# Mutations in a minibinder against DinB

The target is the bacterial damage-inducible protein DinB.

Target sequence: MHIPECYGYLRRSRRDLWACLEGVPDEVLSKPVLPGKRFHCVKDLILHIPMIEDSWIHEDILRDTPVWEGVAALAGAKDGPNYAAFPLDTLLDYWRQVEASTLGYLERLGPEERARLVVVNGSKGEEHFTVDGLLWHVMVHEIRHGAQIGVLLQQAGIKPPFLDLLNYLPTV

Starting binder sequence: SYDFSKDARLLRDGLVKALAARENNGDDVAYYKQVFADAMGVAVEELGMTDEEFDKFVEENKNWALAKYE

Predicted starting complex, target first:
Amino acid sequence: MHIPECYGYLRRSRRDLWACLEGVPDEVLSKPVLPGKRFHCVKDLILHIPMIEDSWIHEDILRDTPVWEGVAALAGAKDGPNYAAFPLDTLLDYWRQVEASTLGYLERLGPEERARLVVVNGSKGEEHFTVDGLLWHVMVHEIRHGAQIGVLLQQAGIKPPFLDLLNYLPTV
Amino acid sequence: SYDFSKDARLLRDGLVKALAARENNGDDVAYYKQVFADAMGVAVEELGMTDEEFDKFVEENKNWALAKYE
């Protein structure tokens, strides 16, 4: 499965997640159930997922202005442990904008661009990754945190959507 | 003061390095401020912040900077 096909899966599965989240009371989305971490509640993860896609693609791969900087409703998103302060509609509208931006980039994704090396200066010092590898990191990152959201919803007595890849694969 | 909004990647990388320096060397704000300035490619005076202002700036942005690696 290639990057555009996997991202197509994420587009479809995230819509099922968004529909589920729109039916969840805000008090459940905002409840601090994740102790001792930068993310304390479901809403923090709803912001975190698209913010990481935005960051890797725009900050590291493209070296341009990330989408969140142009979203006035996200003013203060960097300010400490209050990622949960935003209305759900604001978070989902941001995620839709990140998706539109990523789709525009993926239209230009060819073999040379996928093989291009990106310098990353993270906690482990300087590392070099291909664009292909970083895009897979972004997609897998959403899957990991989507699973966290599913567990947190279930613990709150809410039936999470079934987001398995098998549900979205075409039959042959 | 210095406009950090023009390069979010450089800002994040500088903060990560400054936070690592703080972890390894304790409360020497002047030291990790210099580490940050070096990572940003500017003289420490160009930051336009006192040591106290810089420490507050780091605290206000650390969660954003570190979240990328979770």

All structures and binding outcomes here are computed predictions, not laboratory measurements.

1. The first variant makes the mutations W64F and E70P in the starting binder, the initial parent sequence. W64, in helix 3, lies against target W68 and K78, with a backbone hydrogen bond to Y83. The terminal E70 touches target F39, forms a salt bridge with R38 and has a backbone hydrogen bond to H145. The variant is predicted to be a far worse binder than the parent sequence. It has no reliable pose, so the cause is uncertain, but shrinking the ring and removing the acidic side chain may each weaken an attachment point.

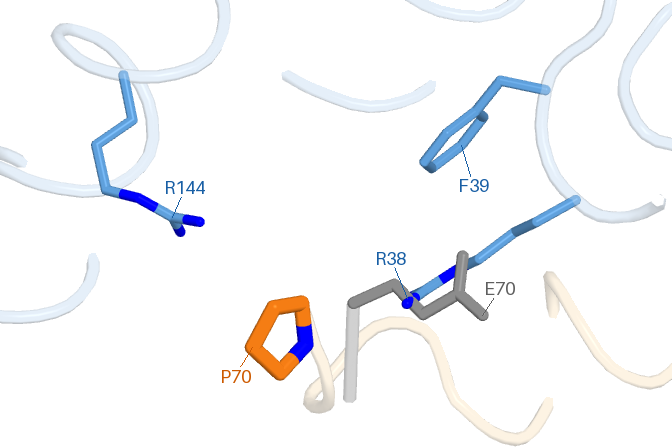
Binder mutation E70P is shown with the old side chain in gray, the new one in orange, and target R38, F39 and R144 in blue. These views use one predicted model apiece and draw its polar contacts as dashes; the description keeps to bonds found in a majority of the models.

2. W64V replaces the same tryptophan, while L66D changes a helix 3 leucine that rests on target R38. With these mutations, the binder is expected to bind much less tightly. Its position on the target cannot be assigned. Valine probably covers too little of target W68 and K78, and aspartate, though opposite in charge to target R38, offers less nonpolar surface and suits a helix less well than leucine.

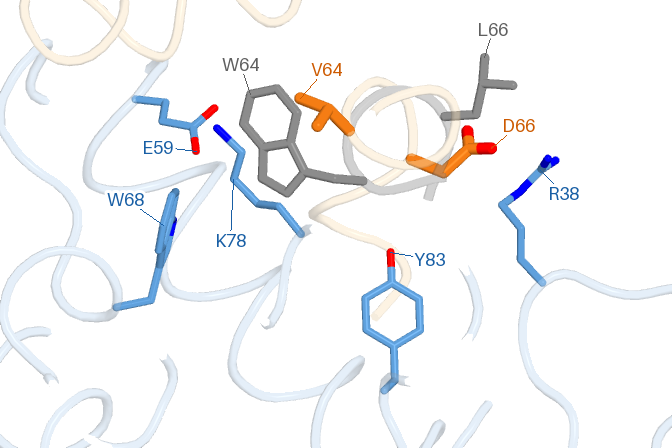
W64V and L66D are overlaid on the parent pose, near target R38, W68, K78 and Y83.

3. This variant combines S5H, N63F and Y69N. S5, in the opening loop, grazes target E69. In helix 3, N63 meets target R38 and has a backbone hydrogen bond to Y83, while Y69 contacts target W56 and G122. Carrying all three, the binder is predicted to attach far less firmly. No dependable complex emerges. Lost aromatic packing against target W56 is a plausible cause, as is the added bulk at binder position 63.

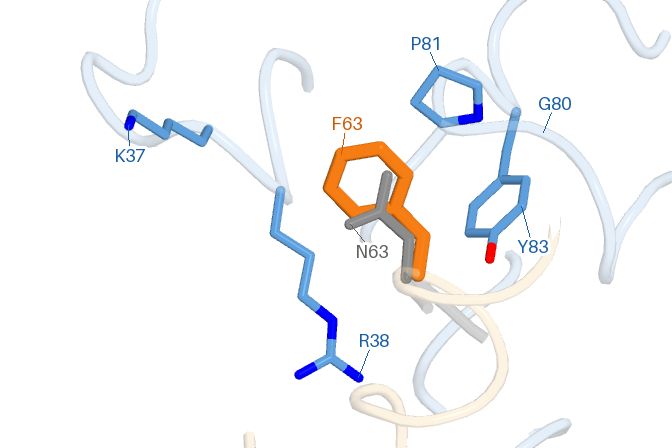
N63F is shown with target K37, R38, G80, P81 and Y83.

4. R12M is paired with E70P. R12, in helix 1, hydrogen-bonds to target S55 and forms a salt bridge with E59, while binder E70 pairs with target R38. The variant is computed to be a much poorer binder than the parent sequence, and its placement is unresolved. Neither new side chain is charged, so the loss of both salt bridges is a reasonable explanation.

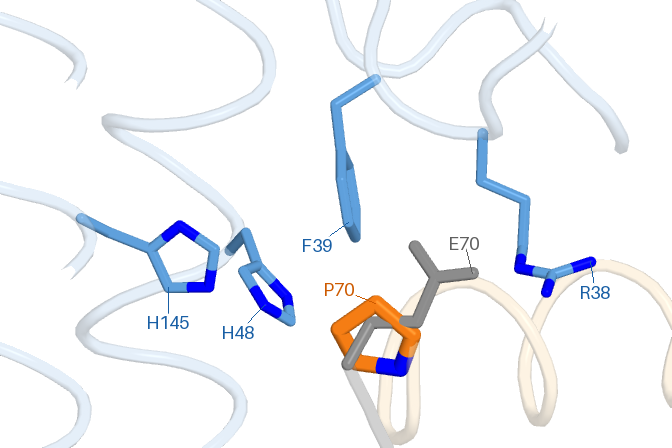
E70P is overlaid on the parent pose, beside target R38, F39, H48 and H145.

5. E60K and N61R change adjacent residues in helix 3. E60 only brushes the target loop from K78 to G80, and N61 lightly touches target K78. With this pair, the binder is expected to bind more tightly. K60 now lies against target D79, and R61 forms a salt bridge with that aspartate despite the nearby positive charge of target K78. Complementing the acid probably accounts for the gain, and both mutations enter the parent sequence.

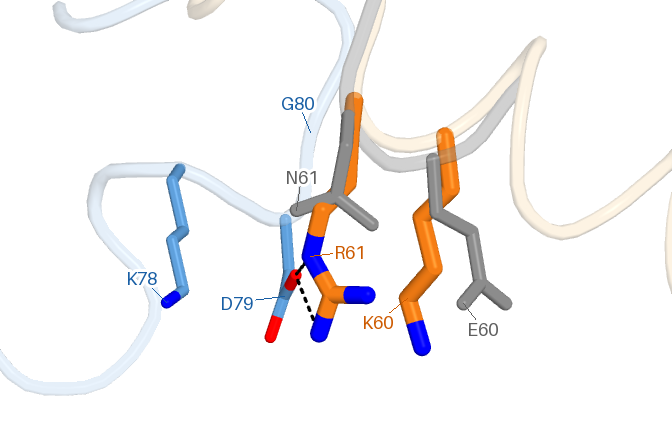
E60K and N61R are shown with target K78, D79 and G80.

6. Q34R, R61N and E70V come next. Q34, in helix 2, has no lasting target contact, whereas R61 pairs with target D79 and E70 with target R38. Carrying these mutations, the binder is predicted to attach less firmly. R34 remains unengaged, N61 hydrogen-bonds to target K78, and V70 lies against target R38 and F39, with backbone hydrogen bonds to H48, H141 and H145. These apparently fail to make up for the missing salt bridges. Binder R12 also loses its bond to target S55, and binder A67 its contact with target F39.

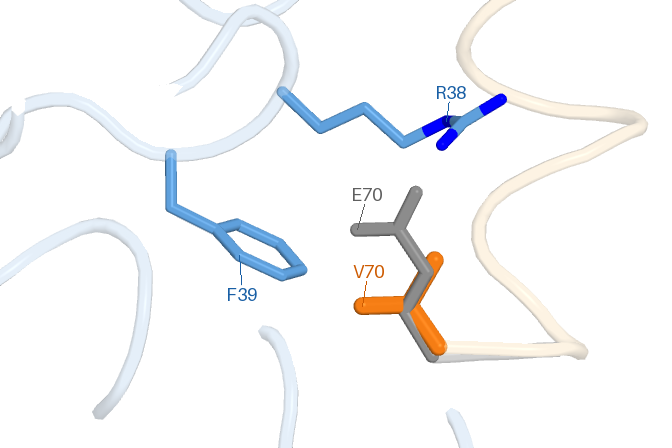
E70V is shown beside target R38 and F39.

7. R12Q alters the arginine that engages target S55 and E59, and Y69F alters the tyrosine resting on target W56. The variant is modelled as a far worse binder than the parent sequence, with no trustworthy arrangement on the target. Glutamine cannot keep the salt bridge, whereas phenylalanine keeps the ring. This suggests R12Q is the costlier change, although a role for the tyrosine hydroxyl cannot be excluded.

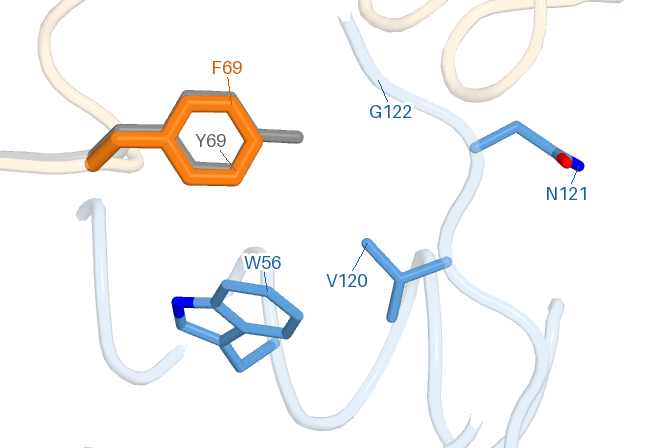
Y69F is shown with target W56, V120, N121 and G122.

8. D13Y changes a helix 1 residue touching target N121. It comes with K68R, at a helix 3 lysine that lies along target I52, S55 and W56, hydrogen-bonds to S55 and forms salt bridges with E59 and D60. With both, the binder is expected to bind less tightly. Y13 still touches target N121, and binder A8 and R9 gain contacts with target P66 and V119, respectively. R68 keeps the polar interactions but no longer packs against target I52 or S55, hinting that the slimmer lysine fits this site better.

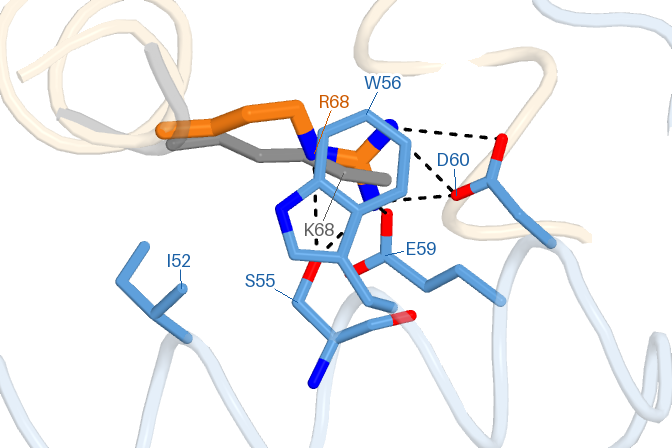
K68R is shown among target I52, S55, W56, E59 and D60.

9. V16D replaces a helix 1 valine lying on target G122 and S123, and R61D replaces the arginine paired with target D79. Carrying the two aspartates, the binder is predicted to attach less firmly. The pose shifts: D16 bonds to target R63 and N121, and binder D13 also pairs with target R63. However, D61 has no stable partner, binder R9 leaves target E59, and binder R12 loses its bond to target S55. The new interactions seem not to repay those surrendered.

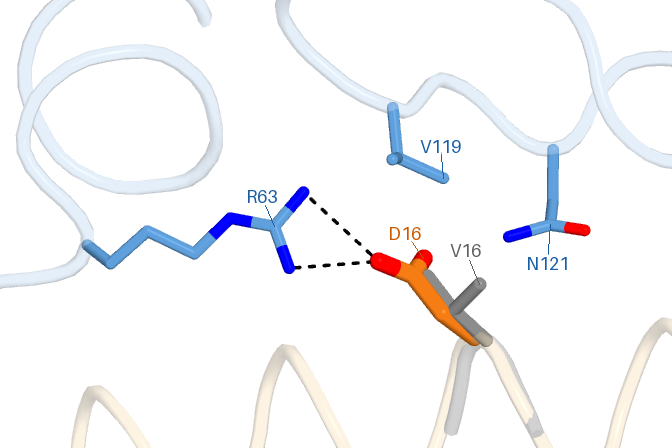
V16D is shown near target R63, V119 and N121, with the parent binder overlaid on the variant's pose.

10. A67L, K68Q and Y69F alter the end of helix 3. There A67 touches target F39, K68 bridges to target E59 and D60, and Y69 leans on target W56. This variant is predicted to be a much weaker binder than the parent sequence, and no credible pose is found. Removing the positive charge beside two target acids is a likely contributor, but the three effects cannot be separated.

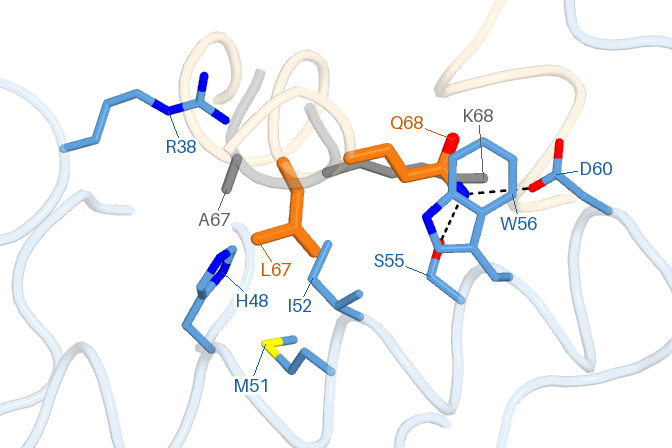
K68Q and A67L are shown with target residues including H48, I52, S55, W56 and D60.

11. L66Q and A67Y change the binder residues resting on target R38 and F39, respectively. With these mutations, the binder is expected to bind far less tightly. Both contacts persist, and Y67 also reaches target H48, M51 and Y83. Elsewhere, binder A8 gains target W68, while binder D13 loses target N121. The contacts do not explain so large a decline, and they show that touching more of the target need not help.

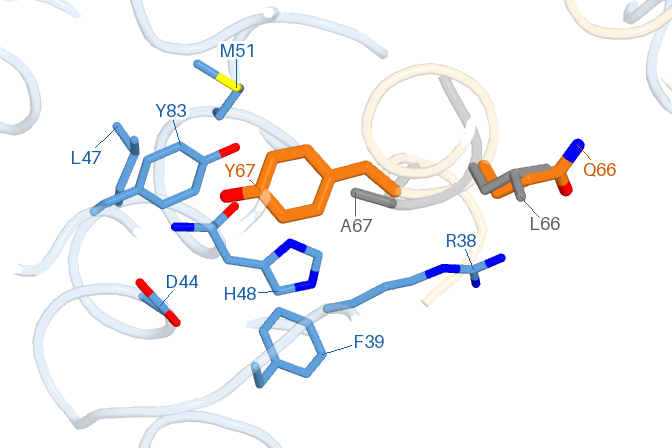
A67Y and L66Q are shown with target residues including R38, F39, H48, M51 and Y83.

12. S5A, A8K and D13P lie near the binder's N terminus. S5 skims target E69, A8 in helix 1 sits against target E59, and D13 meets target N121. Carrying the three, the binder is predicted to attach less firmly. A5 has no persistent contact, K8 only grazes target E59 and E69 without forming a salt bridge, and P13 scarcely reaches target N121. Lysine may be too long for the close approach at position 8, and proline may distort the helix.

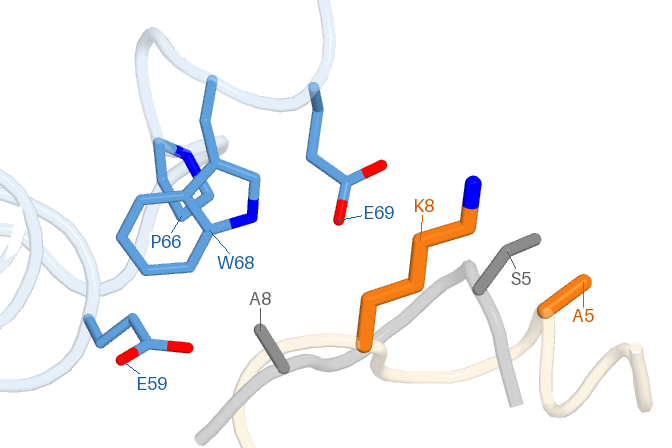
A8K and S5A are shown with target E59, P66, W68 and E69.

13. A8S and D13E again change the binder residues touching target E59 and N121. The variant is computed to be a better binder than the parent sequence. S8 hydrogen-bonds to target E59, and E13 keeps the contact with target N121. Binder R9 gains a backbone hydrogen bond to target E59, though binder E70 loses touch with target F39. Serine plausibly helps by offering the carboxylate a donor with little added bulk. Both mutations are carried forward.

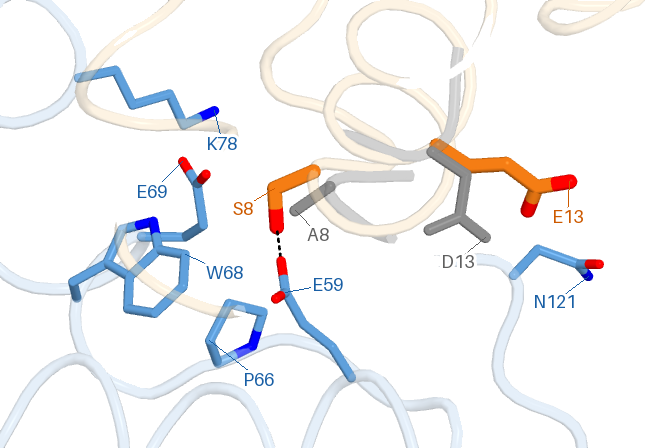
A8S and D13E are shown with target residues including E59, W68 and N121.

14. F4N changes a loop residue with no sustained target contact, and K60R changes a lysine that now both touches target D79 and forms a salt bridge with it. With these mutations, the binder is expected to bind about as tightly as before. N4 is likewise unengaged, and R60 reproduces the lysine's interactions, suggesting that either basic side chain serves here. The parent sequence is unchanged.

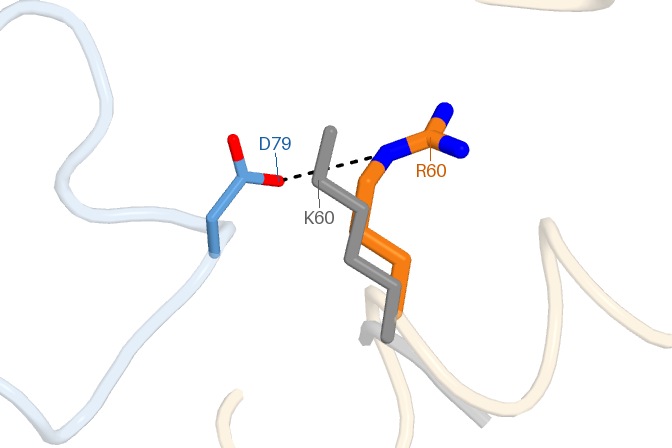
K60R is shown beside target D79.

15. S5N, M40L and E70D are made together. S5 lightly touches target E69 and K78, M40 in helix 2 has no regular target contact, and E70 pairs with target R38. Carrying these mutations, the binder is predicted to attach more firmly. N5 hydrogen-bonds to target K78, L40 stays out of the interface, and D70 retains the packing and salt bridge with target R38. The new hydrogen bond is the most visible explanation, though no mutation is tested alone. All three join the parent sequence.

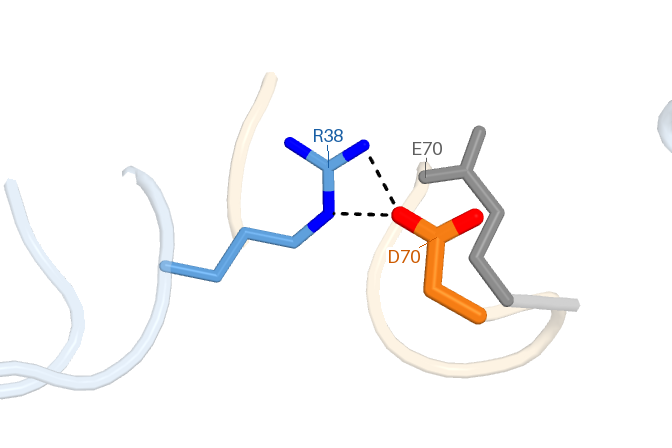
E70D is shown beside target R38.

16. E13D shortens the side chain touching target N121, and R61E reverses the charge of the arginine that lies against target K78 and pairs with D79. The variant is predicted to be a far worse binder than the parent sequence and cannot be placed reliably. Earlier parent sequences tolerate D13, so suspicion falls on E61, which would face target D79 with a like charge. Neither mutation is kept.

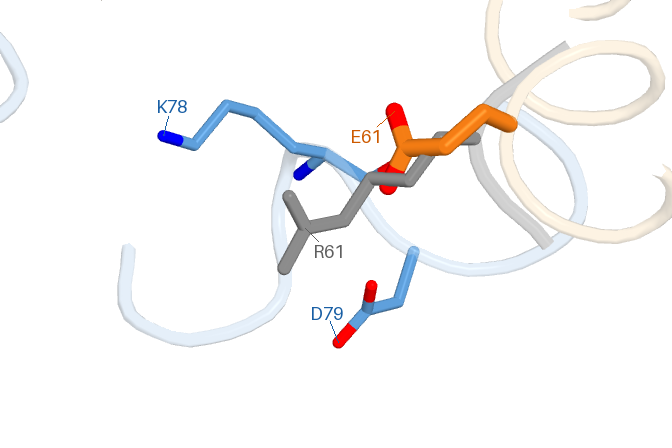
R61E is overlaid on the parent pose, next to target K78 and D79.

The best design overall is variant 15, which carries S5N, A8S, D13E, M40L, E60K, N61R and E70D. Its interface is modelled with confidence, and it is predicted to bind far better than the starting binder.

Final binder sequence: SYDFNKDSRLLREGLVKALAARENNGDDVAYYKQVFADALGVAVEELGMTDEEFDKFVEKRKNWALAKYD

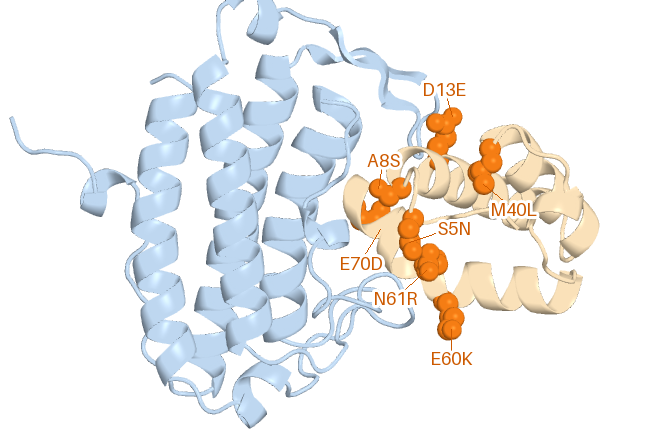
The whole final complex is shown with the target in pale blue, the binder in pale orange, and side chains that differ from the start as orange spheres.

The predictions favor a binder that uses helices 1 and 3 to match the target's local charges. Binder R12 and K68 should stay basic, since both engage target S55 and E59, and the lysine also reaches target D60, I52 and W56. Target D79 favors arginine at binder position 61 and either lysine or arginine at 60, while target R38 favors an acid at binder position 70.

Around these charges, the preferred binder has small hydrogen-bonding side chains: S8 for target E59 and N5 for target K78. Its aromatic W64 covers target W68 and K78, and its Y69 covers target W56. Binder V16, L66 and A67 provide nonpolar packing against target S123, R38 and F39, respectively, and binder E13 rests on target N121.

The predictions disfavor acids at binder position 61, neutral side chains at 12, 68 or 70, smaller residues at 64, polar ones at 66, bulky ones at 8 or 67, replacement of Y69, and proline in helix 1. Because every variant carries several mutations, each of these preferences is an inference from combined changes.